# A minibinder against an ArsR family transcriptional regulator

The binder covers a largely polar surface on an ArsR family transcriptional regulator from Actinomycetes. This surface runs from a helical face onto neighboring strands and their connecting loop.

Target sequence: MGEAAALLGAVADPIRLGLVRELAAVGEECVCNLNTTPPIPDNLLSYHLKVLRDAGLVTSERRGRWVHYRLAEGAFERLHAALPGSPTPQSKGCECDE

Starting binder, 80 residues: SPVVSRERISREEFMRILANAKISKETKEGLADMVEMYMKDYADDVLLFFEKYSSGKIRLVVYAKDDDGKYEVANSVQLN

In silico complex, binder last:
Amino acid sequence: MGEAAALLGAVADPIRLGLVRELAAVGEECVCNLNTTPPIPDNLLSYHLKVLRDAGLVTSERRGRWVHYRLAEGAFERLHAALPGSPTPQSKGCECDE
Amino acid sequence: SPVVSRERISREEFMRILANAKISKETKEGLADMVEMYMKDYADDVLLFFEKYSSGKIRLVVYAKDDDGKYEVANSVQLN
């Protein structure tokens, strides 16, 4: 319950949604090459990436001077499952009634 | 503008200065997280500085060692 809200809250920001879409398109990307609209300072970009990482939507790895980001394993499945009325067996179906 | 003083500081002092700065909470959280992430696996490859510039500006600056063994600016924030 709270996990679904946290997931949806993490992507409910224009900057963070854009970052997720960019990473979905390119796979993995150096933080130095991530683009936002509008452009934002690096430390604020780090904040948005932290919010996504804390929500479990992205993972990070330092490679030399730069950090690389990618979508976490299963990120889209978790986002899909967080929506109400999902057509999958996950109507919370394994454990509880919707 | 040129740097007029550069003081290497500990992670603890960096975080203290950052927490007390008159800047947005989001900027503080972003830079703090970046520093923690950089130092988690390669603390010896990270240097943290408090820098003053001839313009009167002050900054917290994070240097990280690249593959060549050279320290380069990885992130920073202006405090004033």

The target's helical face presents Asn43, Ser46, Tyr47, Lys50 and Arg53, while its strands and loop supply Arg62, Arg65 and Val67. Binder helix 2 spans both regions, and binder strand 4 reaches target Asn43, Ser46 and Arg65.

Every structure and every effect on binding here is a computational judgment, with nothing measured. Each mutant is made from, and compared with, the best design so far, called the incumbent. Mutations always refer to the binder.

## 1. Y38M

Y38M makes essentially no predicted difference to complex formation. Binder Tyr38, on helix 2, lies against target Arg62, Arg65 and Val67, and its backbone hydrogen-bonds to Arg62. Methionine preserves all this but gives up tyrosine's hydrogen bond to the Arg65 backbone, which suggests that this bond is dispensable. The starting design remains the incumbent.

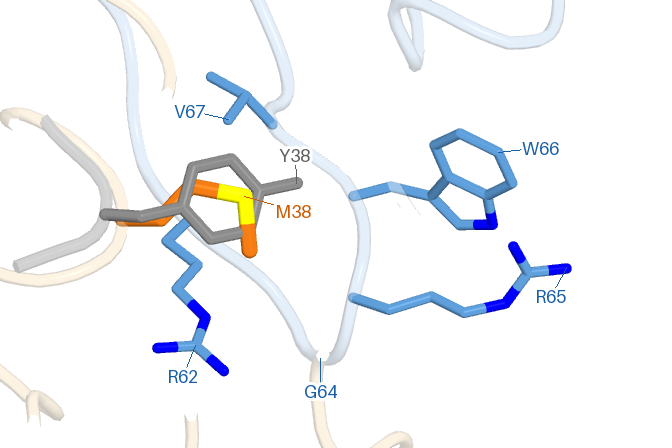
Y38M, with the old side chain in gray, the new one in orange, and target Arg62, Arg65, Trp66 and Val67 in blue. Only one of the repeated predictions is pictured each time, with dashes for its possible hydrogen bonds; the text follows the consensus of the predictions, so the two can differ.

## 2. A64I

A64I has no appreciable computed effect and is set aside. On binder strand 3, Ala64 only grazes target Arg62 and Arg65, whereas the larger isoleucine rests against Arg65. Closer contact does not automatically make a better design.

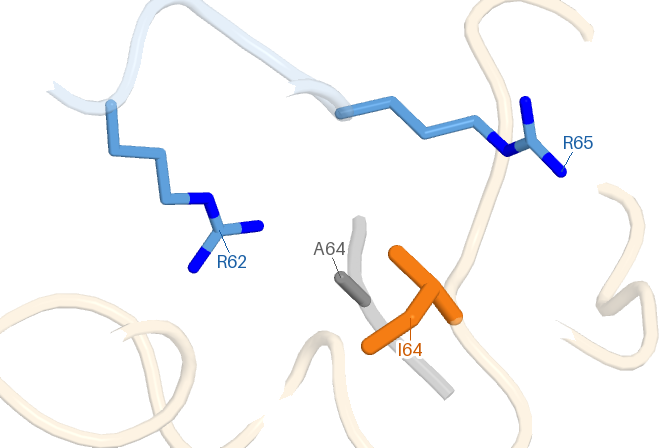
A64I beside target Arg62 and Arg65.

## 3. E26Q/D33E

Checked in silico, E26Q/D33E looks like a downgrade. On binder helix 2, Glu26 leans on target Tyr47, while Asp33 lies against target Lys50 and forms a salt bridge with Arg53. One mutation removes a charge and the other moves a charge outward. The mutant cannot be placed reliably on the target, and this pair alone cannot tell us which mutation is responsible.

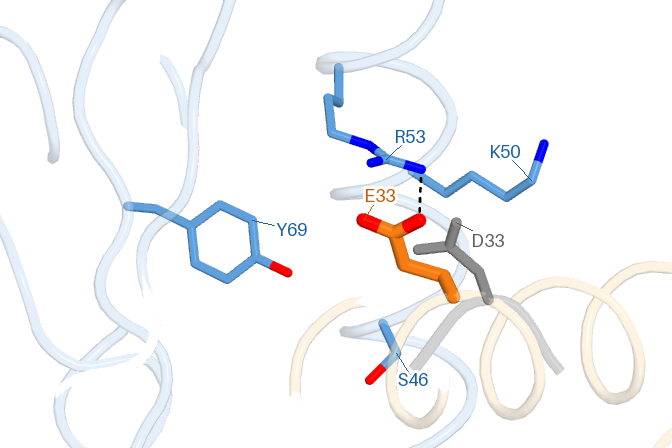
D33E with target Ser46, Lys50, Arg53 and Tyr69.

## 4. D33N/D66P

When D33N/D66P is modeled, the complex is destabilized, and its geometry is uncertain. Asparagine keeps the size of binder Asp33 but lacks the charge that pairs with target Arg53. Binder Asp66, on strand 3, only brushes target Arg65, but proline there removes a backbone hydrogen-bond donor and could distort the strand. Either mutation might account for the loss.

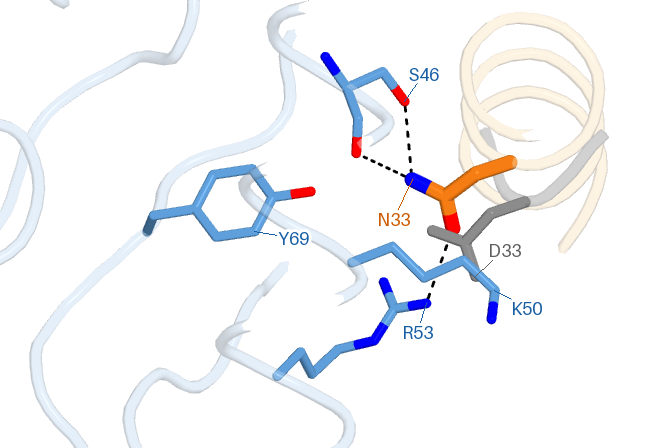
D33N with target Ser46, Lys50, Arg53 and Tyr69.

## 5. Y38R

For Y38R, the predicted consequence for complex formation is a loss. Binder Tyr38 sits among target Arg62, Arg65 and Val67, so arginine would bring positive charge toward like charges and a hydrophobic side chain. Repulsion is a reasonable inference, although there is no dependable bound structure to confirm it.

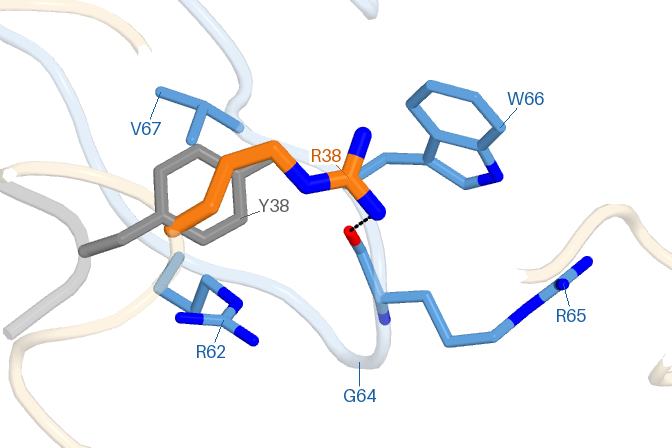
Y38R among target Arg62, Arg65, Trp66 and Val67.

## 6. D33E

D33E alone is computed to be unfavorable. Glutamate retains the charge that binder Asp33 offers target Lys50 and Arg53 but adds a methylene group, and the binder's placement becomes uncertain. Reach therefore seems to matter. This mutation could explain the loss in mutant 3 without any contribution from E26Q.

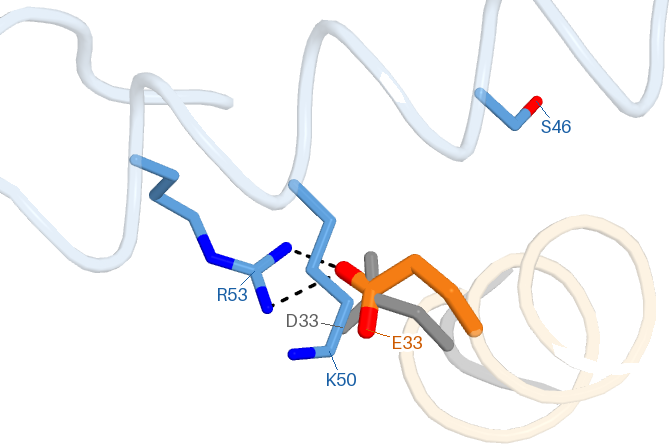
D33E near target Ser46, Lys50 and Arg53.

## 7. D33V

In silico, D33V looks like a severe downgrade. Valine cannot replace the salt bridge from binder Asp33 to target Arg53, and its branching at the beta carbon is generally awkward in a helix. Both may contribute, but the modeled complex is too uncertain to separate them.

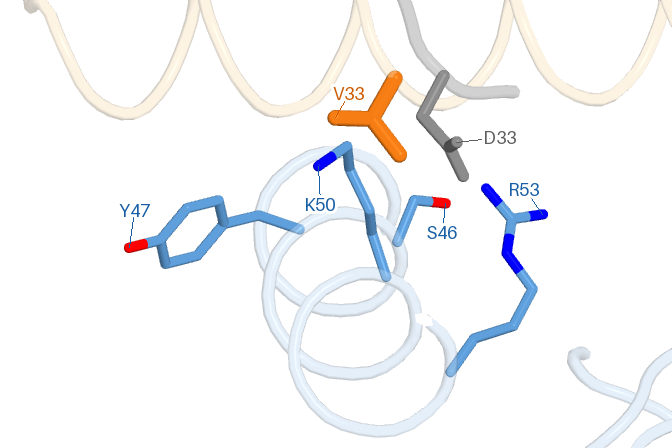
D33V with target Ser46, Tyr47, Lys50 and Arg53.

## 8. K65Q

Modeling K65Q leaves the complex about as stable as before. Binder Lys65, on strand 3, skims target Arg62, Gly64 and Arg65, while glutamine skims only Arg65. Elsewhere, binder Asp45 gains a salt bridge with target Arg62. Removing positive charge near arginines sounds helpful, yet no net benefit appears, and the incumbent stays.

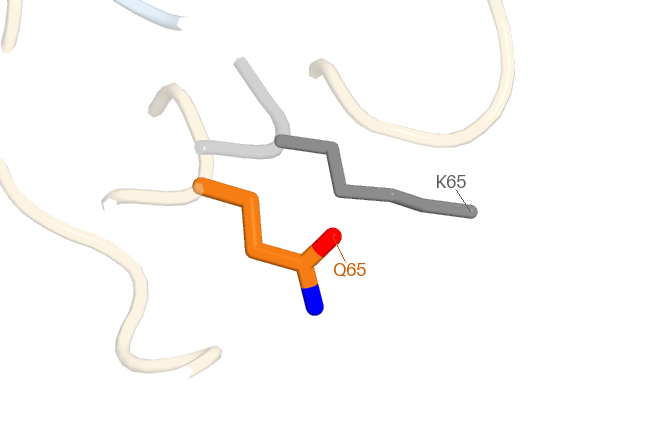
K65Q, with no target residue near enough to be drawn.

## 9. D33T

D33T brings a large predicted loss in complex formation. Threonine is shaped like valine but carries a hydroxyl, and it too yields no trustworthy bound arrangement. Polarity alone apparently cannot stand in for the short, charged side chain of binder Asp33 opposite target Lys50 and Arg53.

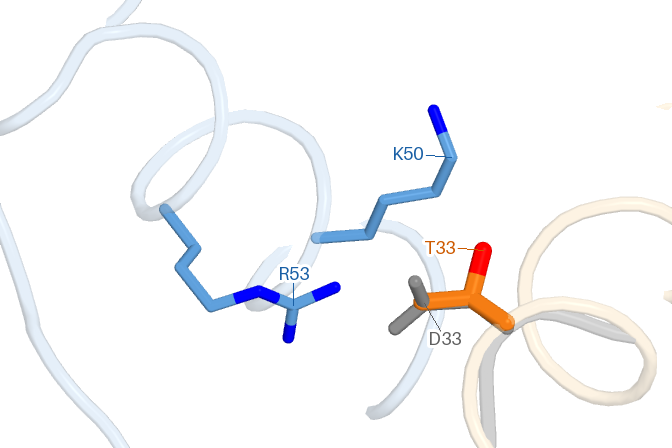
D33T laid onto the incumbent's pose, with target Lys50 and Arg53.

## 10. E29F/E72D

E29F/E72D is predicted to be unfavorable. Binder Glu29, on helix 2, contacts target Tyr47, and binder Glu72, on strand 4, contacts target Arg65. Phenylalanine introduces a rigid ring that may fit poorly, while aspartate shortens the reach toward the arginine. With the mutations made together and the new contacts unresolved, neither can be singled out.

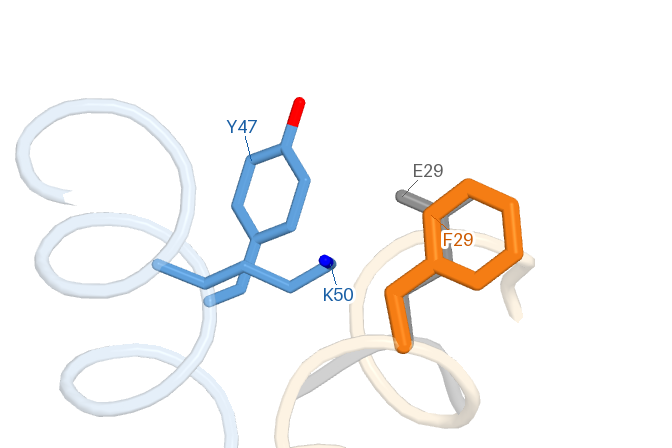
E29F beside target Tyr47 and Lys50.

## 11. G30F

Checked computationally, G30F looks like a major downgrade. Binder Gly30 lies where helix 2 passes target Asn43, Ser46 and Tyr47, making only faint contact. The mutant finds no convincing placement. A likely reading is that glycine permits a close approach that a bulky ring obstructs, so sparse contact need not mean spare room.

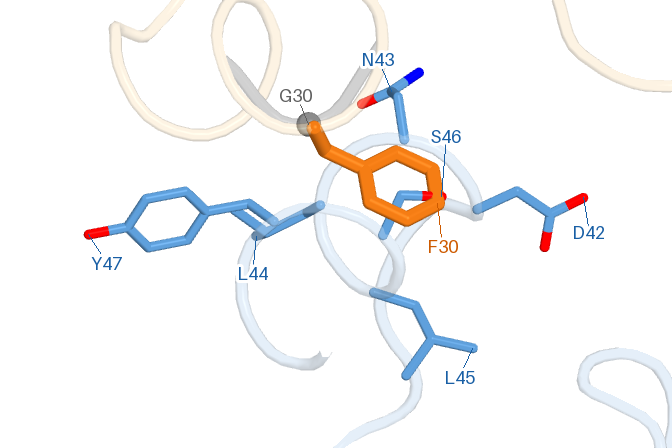
G30F laid onto the incumbent's pose, with target residues including Asn43, Ser46 and Tyr47.

## 12. M34F

When M34F is modeled, the complex is strongly stabilized, and this mutant becomes the incumbent. Direct contacts do not explain the gain, since both methionine and phenylalanine at this helix 2 position scarcely reach target Ser46. One turn along, binder Tyr38 acquires a hydrogen bond to the backbone of target Val67. The new ring may improve the binder's internal packing and so settle the helix against the target.

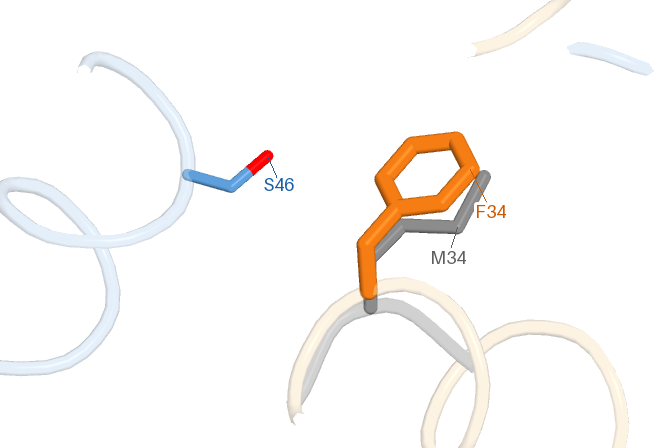
M34F near target Ser46.

## 13. G30F/F34L

The computed consequence of G30F/F34L is a large loss, with no reliable bound structure. Phenylalanine again replaces binder Gly30 opposite target Asn43, Ser46 and Tyr47, while leucine removes the ring just added at binder position 34. Given mutant 11, crowding at position 30 may suffice to explain the result. Leucine's own effect is unknown.

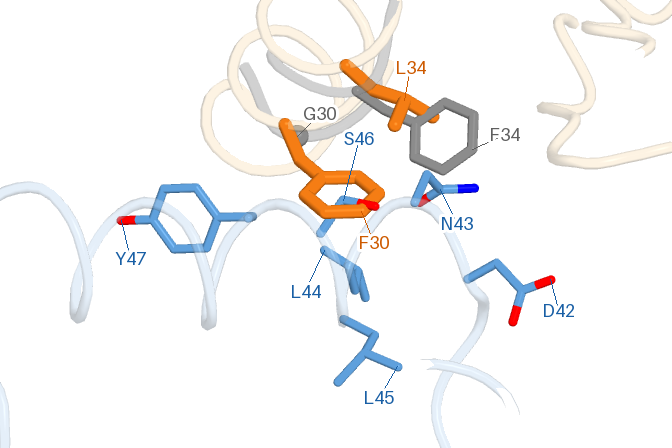
G30F/F34L laid onto the incumbent's pose, with target Asp42 through Tyr47.

## 14. D33E

D33E, now alongside binder Phe34, is predicted to be highly unfavorable. Binder Glu33 still lies against target Lys50 and forms the salt bridge with Arg53, so the contacts leave the loss unexplained. Perhaps the longer side chain keeps these partners only at a cost in strain or lost flexibility. Asp33 is retained.

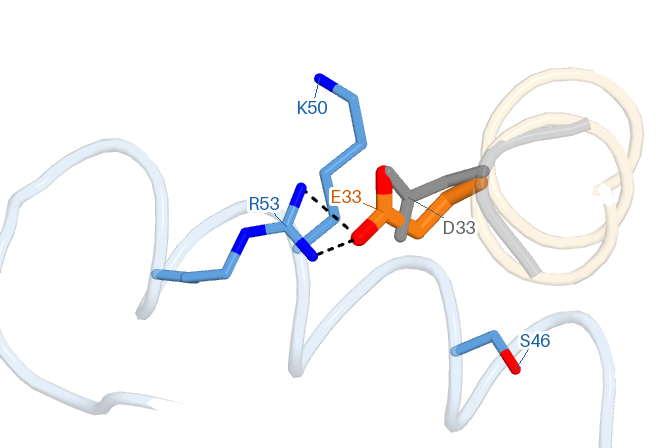
D33E opposite target Ser46, Lys50 and Arg53.

## 15. R6K/T27Q

In silico, R6K/T27Q looks like a wash. Binder position 6, on strand 1, has no persistent contact with the target as either arginine or lysine. On helix 2, Thr27 sits against target Asn43, whereas glutamine only brushes target Asn43 and Leu44. The threonine contact seems to tolerate loosening, but neither mutation is carried forward.

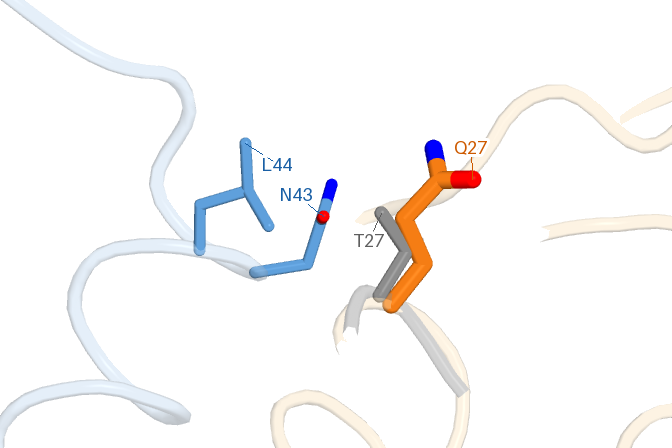
T27Q beside target Asn43 and Leu44.

## 16. Y38M

When Y38M is modeled with binder Phe34 present, the complex is stabilized, giving a new incumbent. Methionine keeps the backbone hydrogen bond to target Arg62 and the packing against Arg62, Arg65 and Val67. It loses tyrosine's contact with target Trp66 and its hydrogen bonds to the Arg65 and Val67 backbones.

Those losses do not explain a gain. Possibly a flexible, nonpolar chain fits better once Phe34 is nearby. The same mutation is neutral in mutant 1, so its value depends on the surrounding sequence.

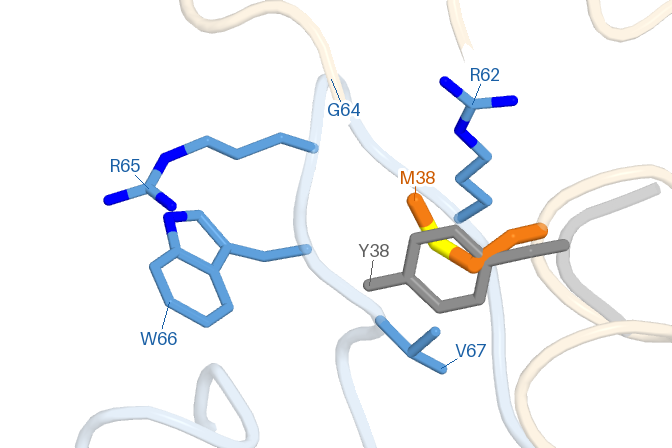
Y38M among target Arg62, Arg65, Trp66 and Val67.

## 17. E29L/A64I

E29L/A64I yields a predicted gain in complex formation, and both mutations join the incumbent. Binder Leu29 meets target Tyr47 as glutamate does, but offers the ring a wholly nonpolar partner. Binder Ala64 already rests against target Arg65 in this background, and isoleucine keeps that contact with a larger hydrocarbon surface. Meanwhile, binder Glu72 loses its packing against Arg65, and binder Val73 loses its backbone hydrogen bond to that residue.

Better hydrophobic packing may outweigh these losses. A64I alone is neutral in mutant 2, but the background differs, so the credit stays with the pair.

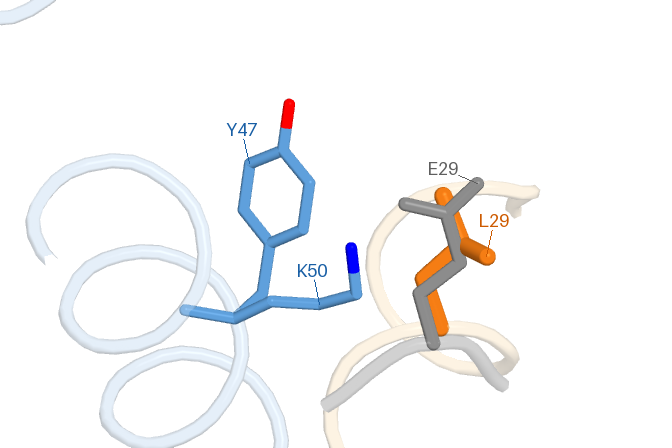
E29L beside target Tyr47 and Lys50.

## 18. M39H/N75Y

M39H/N75Y is computed to be strongly unfavorable and is not kept. Binder Met39, on helix 2, has no lasting target contact. Binder Asn75, on strand 4, lies against target Asp42 and hydrogen-bonds to Ser46 and the Asn43 backbone. Tyrosine is probably too large to reproduce that polar fit, though histidine could also disturb the binder's fold. The mutant's position on the target is too uncertain to decide.

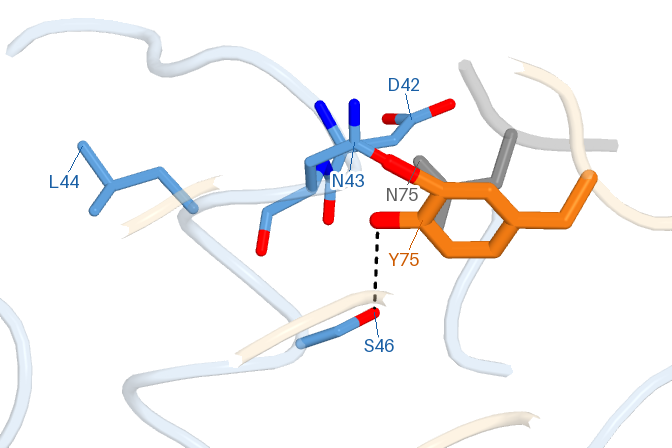
N75Y with target Asp42, Asn43, Leu44 and Ser46.

## The best design and what the target favors

The best design overall is mutant 17, which carries E29L/M34F/Y38M/A64I. It ranks far above the start in the predictions, and its interface is modeled with confidence.

Final sequence: SPVVSRERISREEFMRILANAKISKETKLGLADFVEMMMKDYADDVLLFFEKYSSGKIRLVVYIKDDDGKYEVANSVQLN

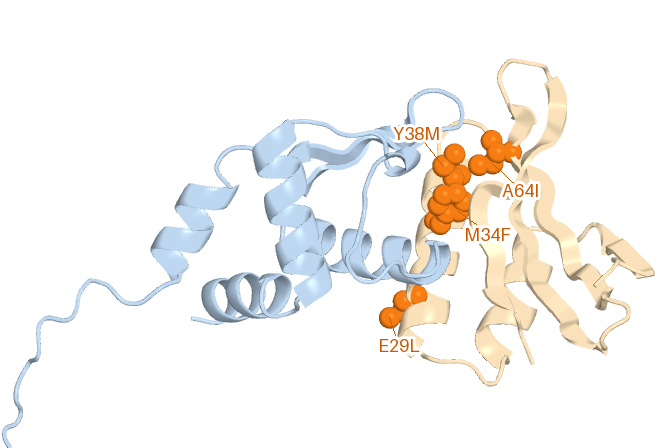
The whole final complex, with the target in pale blue, the binder in pale orange, and the side chains that differ from the start as orange spheres.

Against the target's helical face, the predictions favor a short acidic side chain at binder position 33, where aspartate meets target Lys50 and Arg53. They also favor phenylalanine at binder position 34, perhaps as internal support, and keeping glycine at 30. Binder Glu26 and Leu29 cover target Tyr47. Small polar residues appear to suit the region around target Asn43, where binder Thr27 packs and Asn75 and Ser76 make hydrogen bonds.

Against the strands and loop, the predictions favor nonpolar packing bordered by polar partners. Binder Met37 and Met38 cover target Val67, Met38 also lies against target Arg62 and Arg65, and binder Ile64 and Asp66 contact Arg65. Binder Tyr42 hydrogen-bonds to target Arg62 and the Gly64 backbone, while binder Asp45 pairs with the charge of Arg62. The modeled advantage of Met38 appears only with Phe34 present, and that of Leu29 and Ile64 is seen only as a pair.

The predictions argue against lengthening or neutralizing binder Asp33, placing a bulky ring at position 30, or putting arginine at position 38. More tentatively, they discourage replacing the compact amide of binder Asn75 with a large aromatic side chain.